Substitutions in a minibinder against a peptidase inhibitor family I36 protein

The target was a peptidase inhibitor family I36 protein from Microbacteriaceae: MTITRRITALTAIAVGALSLFPISTAQAAEPTPSCWYNVDNDTMGCFDASLDPHEQIERATGTQLVAVPTGAQSRSAATAAASAATYLLATGWDATGRTGASVSYFTTNPAICTGLIHSFPNLGTWSNRFESFEAYNGCEGYLFDGVNYGGTEFGPLTVSNNLGTFSNRAESMSIEG

The starting binder was: MIELKISEKEQEEIAPLYKKFLREKYPEIKGFTARFLPKNDEILVVKFAKGFEEKYEKIFLEFLEELEK

Folding the sequences together gives this model.
Amino acid sequence: MTITRRITALTAIAVGALSLFPISTAQAAEPTPSCWYNVDNDTMGCFDASLDPHEQIERATGTQLVAVPTGAQSRSAATAAASAATYLLATGWDATGRTGASVSYFTTNPAICTGLIHSFPNLGTWSNRFESFEAYNGCEGYLFDGVNYGGTEFGPLTVSNNLGTFSNRAESMSIEG
Amino acid sequence: MIELKISEKEQEEIAPLYKKFLREKYPEIKGFTARFLPKNDEILVVKFAKGFEEKYEKIFLEFLEELEK
Repeated sequence: MTITRRITALTAIAVGALSLFPISTAQAAEPTPSCWYNVDNDTMGCFDASLDPHEQIERATGTQLVAVPTGAQSRSAATAAASAATYLLATGWDATGRTGASVSYFTTNPAICTGLIHSFPNLGTWSNRFESFEAYNGCEGYLFDGVNYGGTEFGPLTVSNNLGTFSNRAESMSIEG
Repeated sequence: MIELKISEKEQEEIAPLYKKFLREKYPEIKGFTARFLPKNDEILVVKFAKGFEEKYEKIFLEFLEELEK
């Protein structure tokens, strides 16, 4: 491939900022919602963080959520693929200890992470927010402090109650088997 | 794994092209097969899903041959 490209440096605009908001009143922070992310179609639904994400995913999909932590999967619990099911891949939390607002990634693909890499080139509203993490159903996570898997790679992660020096740094991620 | 010497622009374009190739030629693979890791502005590292490296590398090489047409 020989596409030479450049484009474009965005010119920094030296601007008289048109800030119409002189003084913000010191408002208590709005409650940060939790979300689910359906990797099959790249959709996200958000809900009050006091609600149980597993229940919210089951409501959204109409199916039972299979959420076996990857660290526990060798117990040979036969997770029979009964009817169509939903499989949790990973959850990232905005606080340590796997507490607080979270985003939970799921698939309905019964391969889950076998032979697949679920890629998130930009964590969007969850960028720079993960402080704890857990992977499920045989998956592992890799976090990157740049978008498009740039910067420092941190992983593999099966569970972490405190991402330590990587807390609040993830901007992209992959979830894989 | 495979290292590709390609420009930064080509690095941005290759994943969508590979995804299209997989949908058309390998529809039984219902998902993505690789991580595309920028090493620098000139080099992209492609790592394949664990346990499927030989299979997916052959498929990716087929994609590269088609891309050169």

None of these binders was made or tested, so every structure and binding effect here is a prediction.

Round 1. Against the target, E13I+F52M placed below the starting design, the initial template, in predicted binding. Binder position 13, in the first helix, made no steady contact either way. In a binder loop, F52 had packed against target T114 and G115, whereas M52 reached only G115. Binder Y56 also stopped packing on G115, although binder K50 gained a salt bridge to target E140. The thinner packing was a plausible cause, but neither substitution was isolated.

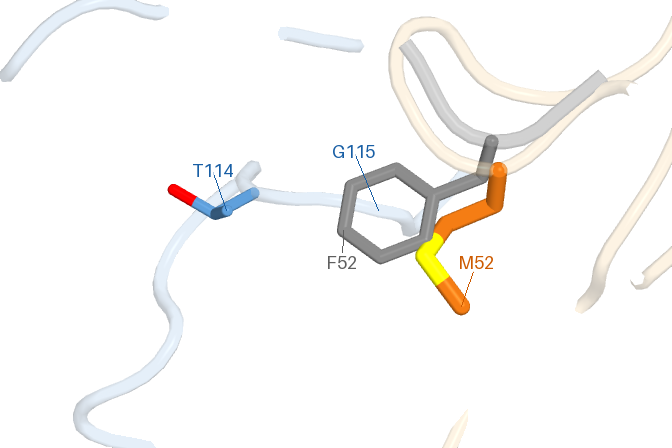
F52M beside target T114 and G115, with the old side chain in gray, the new one in orange and target residues in blue. Here and below, any dashes link polar atoms that lie close in one sampled model; some don't hold up in repeat predictions, and the text doesn't count them.

Round 2. R35G made the binder a weaker predicted partner than the template. From the binder's second strand, R35 had lain against target I117, Y142, S174 and E176 and formed salt bridges with E153 and E176. Glycine only grazed I117, and the pose shifted. Binder K47 picked up I117 and E176, apparently without making up for the loss of a long, positive side chain at 35.

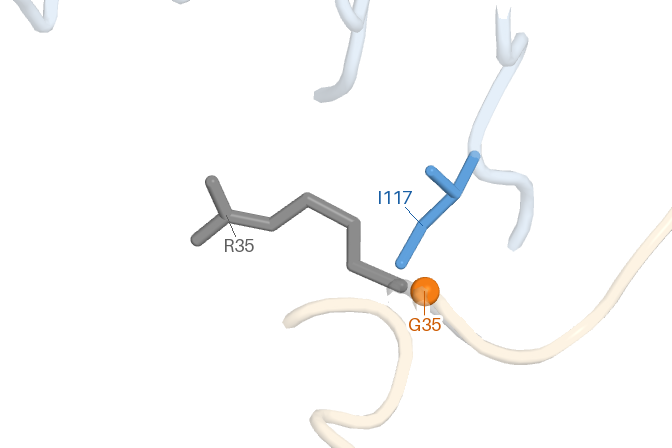
R35G near target I117, with the old binder laid onto the new pose.

Round 3. With K9L+A34E introduced, the predicted verdict was poorer binding. In the binder's first helix, K9 had had no steady contact, while in the shifted pose L9 made a backbone hydrogen bond with target R6 and packed on I7. Binder strand position 34 just brushed target I117 and S119 as either residue. The contacts did not explain the decline, and the template stayed as it was.

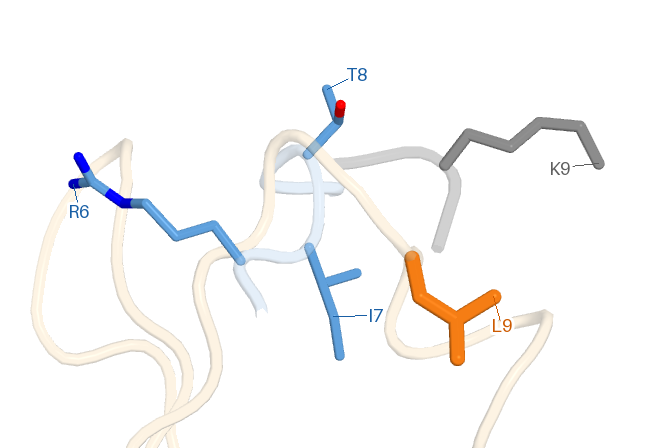
K9L with target R6, I7 and T8, the old binder laid onto the new pose.

Round 4. E10M+F32M came out above the template in predicted binding. Binder helix position 10 had no steady target contact before or after. Loop position 32 kept its backbone-to-backbone hydrogen bond with target I117, an interaction that needs no particular side chain. Nothing in these contacts accounted for the gain, and the credit could not be divided. The pair was carried forward as the new template.

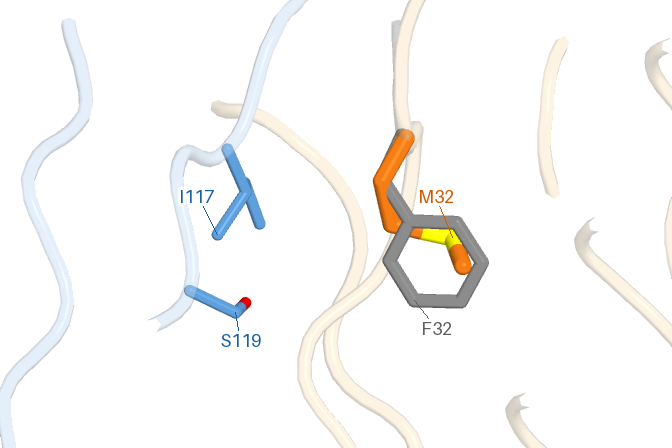
F32M beside target I117 and S119.

Round 5. F52H left the binder with lower expected affinity than the template. Like methionine earlier, histidine kept the packing on target G115 and lost T114. Glycine has no side chain, so it leaves backbone exposed for a flat ring to rest on. Histidine is flat too, but being smaller and more polar than phenylalanine, it probably covered this patch less well.

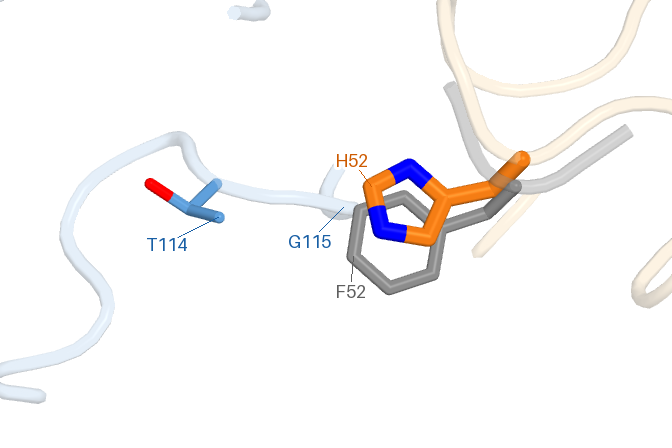
F52H beside target T114 and G115.

Round 6. Once F36D went in, the forecast was impaired binding. Binder F36, on the second strand, had only skimmed target N148 and Y149, and D36 skimmed Y149 alone. Elsewhere, binder R35 gained a hydrogen bond to target S174, K47 a salt bridge to E176, and A49 packing on L116. Since the design fell despite these additions, the phenylalanine may have mattered for the binder's own structure.

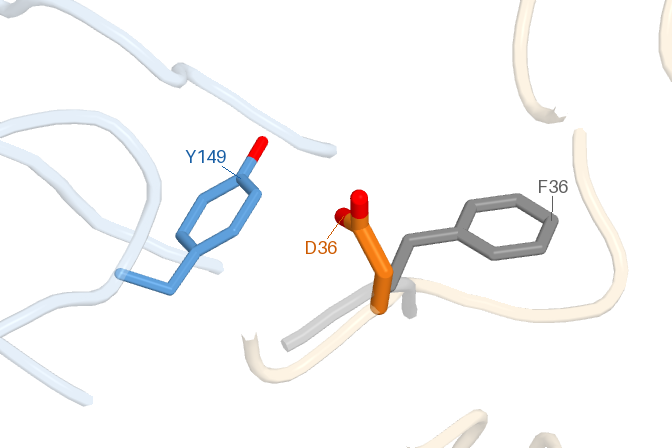
F36D near target Y149, with the old binder laid onto the new pose.

Round 7. The prediction for K30Y fell below the template. This binder loop position kept its backbone hydrogen bond to target N109, and the tyrosine added packing against the same residue. The pose also shifted, so the ring may have been accommodated at a cost to the overall fit.

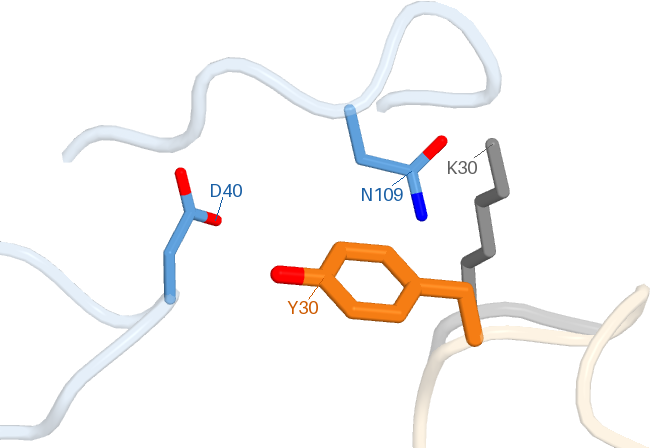
K30Y with target D40 and N109, the old binder laid onto the new pose.

Round 8. L37V made the binder neither better nor worse to any clear degree in the prediction. On the binder's second strand, L37 had packed on target F144, and in a shifted pose V37 packed on Y149 instead. Binder R35 also reached Y149, and A49 reached L116. Trading one aromatic partner for another seemed to suit a small hydrophobic side chain about equally well. The template kept leucine.

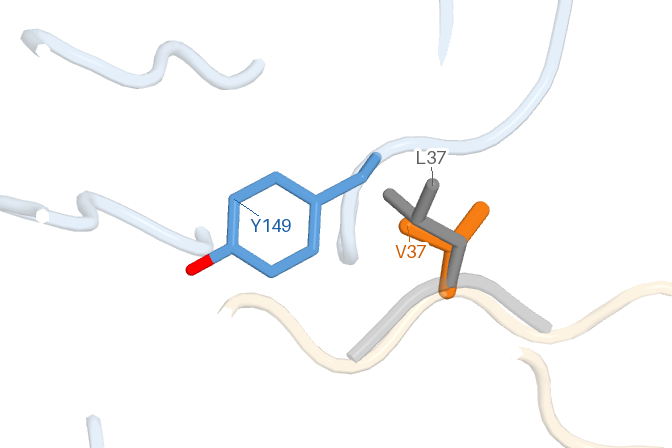
L37V near target Y149, with the old binder laid onto the new pose.

Round 9. For F52A, the computed verdict was a large loss of binding. The binder's ring over target T114 and G115 was cut back to a methyl group, and no reliable pose emerged. With the milder decline for histidine, this suggested that the ring helped anchor the whole binder.

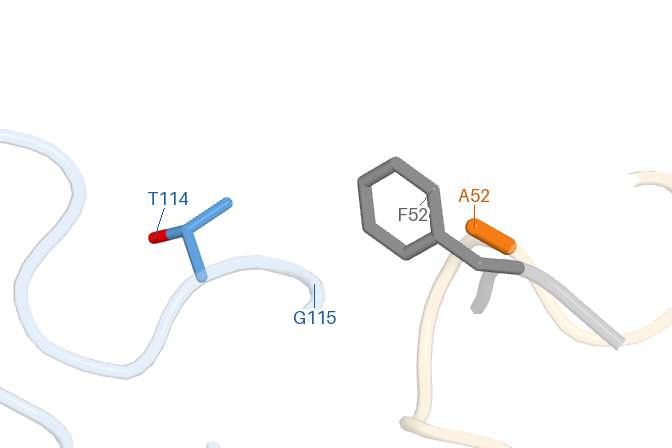
F52A with target T114 and G115.

Round 10. I29G+K47H landed far below the template in predicted binding. Binder loop position 29 remained at the fringe of target L116. On the third strand, K47 had grazed target I117, whereas H47 hydrogen-bonded to E176. Binder R35 lost its salt bridge with E153 and L37 lost F144, though R35 gained Y149 and A49 gained L116. Glycine may have loosened the loop, or histidine may have disturbed the contacts around E176, but the two could not be separated.

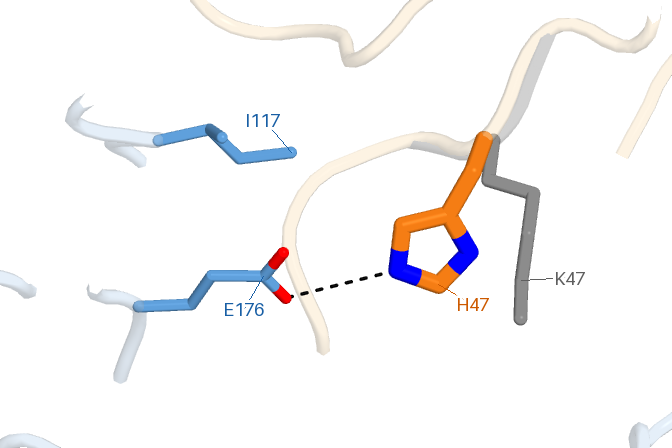
K47H with target I117 and E176, the old binder laid onto the new pose.

Round 11. K30M+F52S made the modelled binding much worse. The template had a backbone hydrogen bond from binder K30 to target N109, and F52 packed on T114 and G115, but the variant could not be placed with confidence. A small side chain at 52 had been enough to do that in round 9, so serine was the likelier cause, with the effect of K30M unknown.

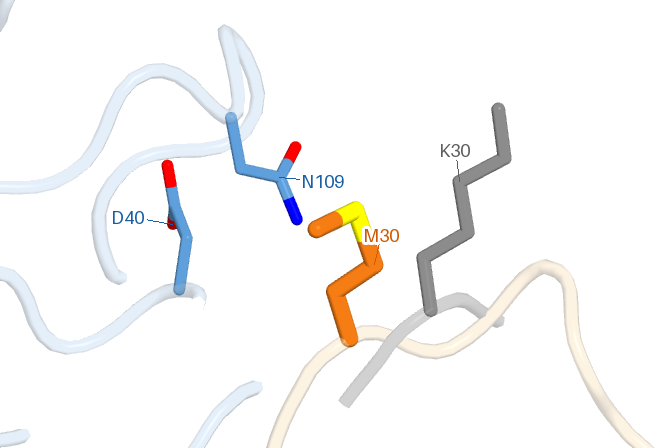
K30M with target D40 and N109.

Round 12. With T33E, the expected result was a severe drop in binding. Binder T33, in the loop before the second strand, had made only glancing contact with target G115 and I117, and the glutamate variant had no dependable pose. A longer, charged side chain may have been hard to fit beside this largely nonpolar stretch.

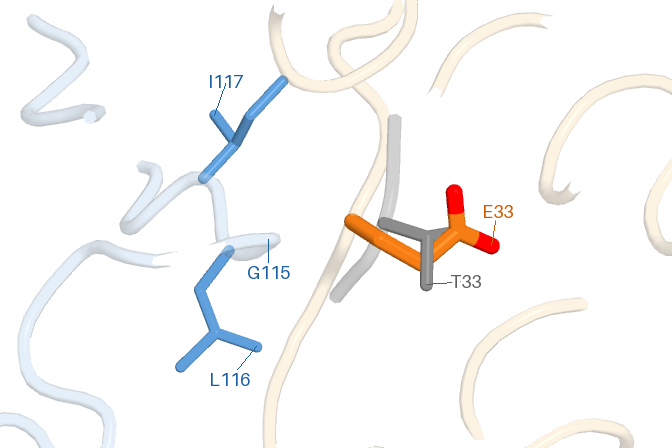
T33E with target G115, L116 and I117.

Round 13. F36Y ranked far beneath the template in predicted binding. Binder F36 had lightly touched target N148 and Y149, and tyrosine lightly touched only Y149. So small a contact change did not explain so large an effect. Both replacements at 36 added polarity, which would fit a position that needed to stay nonpolar.

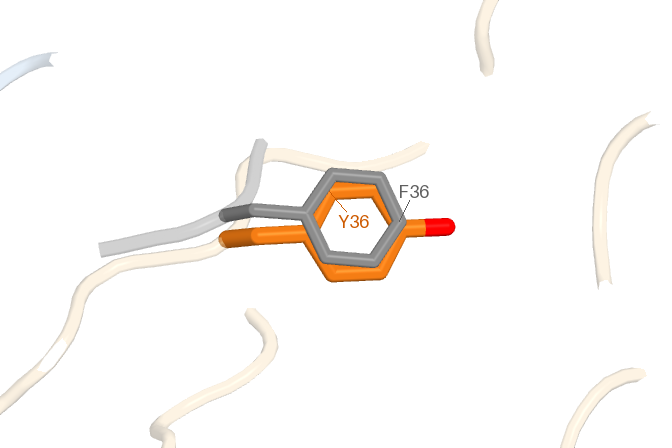
F36Y, with no target residue close enough to be drawn.

Round 14. K47R left predicted binding about where it was. Both side chains on the binder's third strand merely grazed target I117, consistent with a peripheral position that accepted either long, positive residue. The template kept lysine.

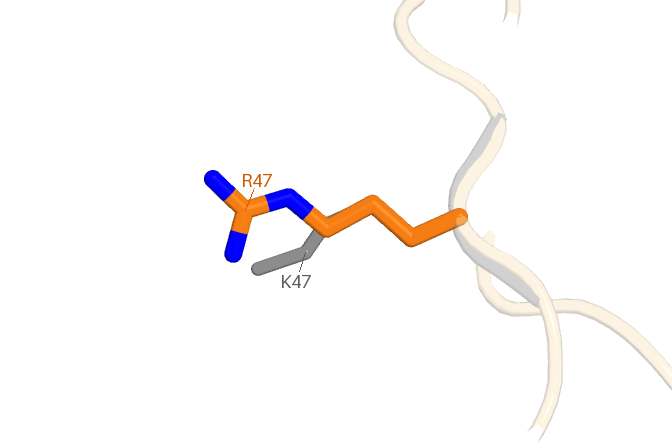
K47R, with no target residue close enough to be drawn.

Round 15. When R35K was introduced, the predicted verdict was improved binding. Binder K35 retained arginine's packing on target I117 and E176 and its salt bridge with E176. It gave up Y142 and the E153 salt bridge and added a hydrogen bond to S174, while binder A49 gained packing on L116. The slimmer lysine perhaps fitted better between I117, S174 and E176 while keeping the charge. This became the template.

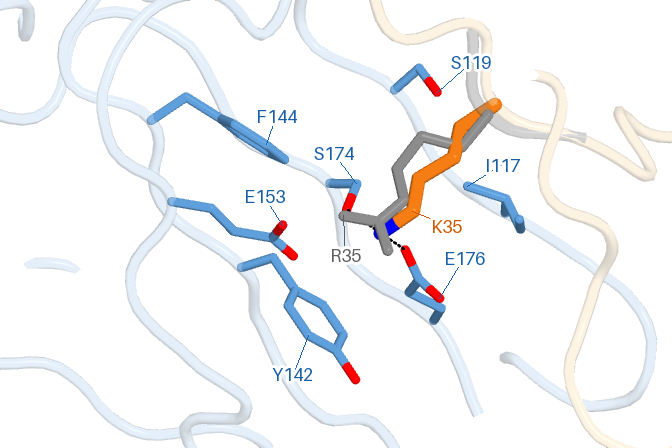
R35K among target I117, S119, Y142, F144, E153, S174 and E176.

Round 16. A34L+K35E sat far below the template in computed binding. Binder position 34 still only brushed target I117. E35 kept the packing on I117 and hydrogen-bonded to S119, but lost S174 and all contact with E176. Binder K47 took up a salt bridge with E176, and A49 lost I117. A negative charge facing an acidic patch was the likely problem, although A34L may have contributed.

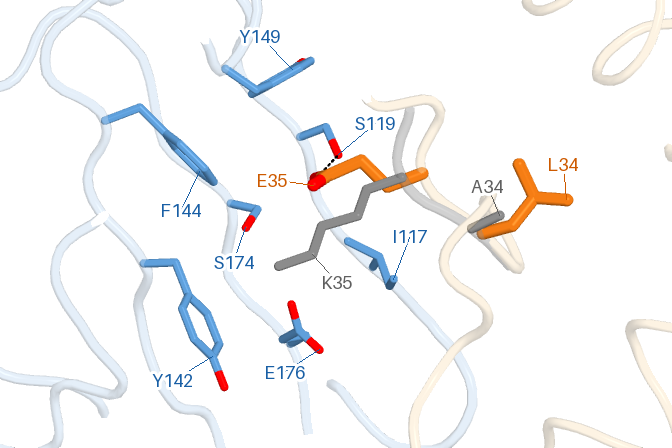
A34L+K35E with target I117, S119, Y142, F144, Y149, S174 and E176.

The best design overall was the round 15 template, carrying E10M+F32M+R35K. It had a confidently modelled interface and was predicted to bind far better than the start: MIELKISEKMQEEIAPLYKKFLREKYPEIKGMTAKFLPKNDEILVVKFAKGFEEKYEKIFLEFLEELEK

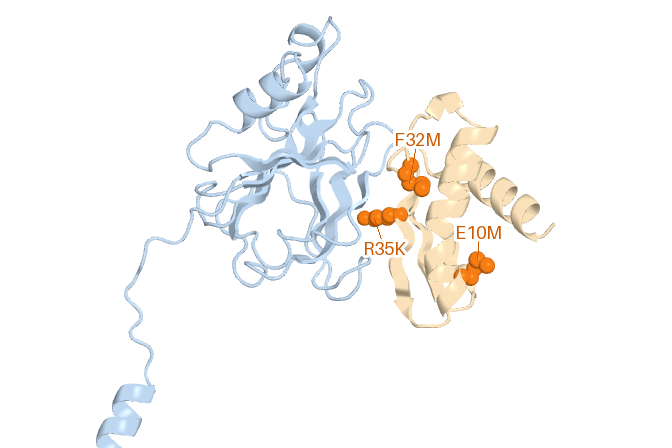
The whole final complex, with the target in pale blue, the binder in pale orange and the side chains that differ from the start as orange spheres.

The predictions favored a binder that covered the target's T114 to I117 loop and offered a positive charge to E176. That meant phenylalanine at binder 52 over T114 and G115, and lysine at 35, ahead of arginine, reaching I117, S174 and E176. Binder L37 and P38 supplied hydrophobic packing on the target's F144 and Y149 patch, with valine about as good at 37. Binder K30 and M32 made backbone hydrogen bonds to target N109 and I117, while A49 lay against G115 to I117 and Y56 packed on and hydrogen-bonded to G115, though those last two positions were never varied.

The predictions argued against small or polar residues at binder 52, glycine or probably an acid at 35, and tyrosine at 30. They also disfavored glutamate at 33 and polar replacements at 36, although both positions hardly touched the target.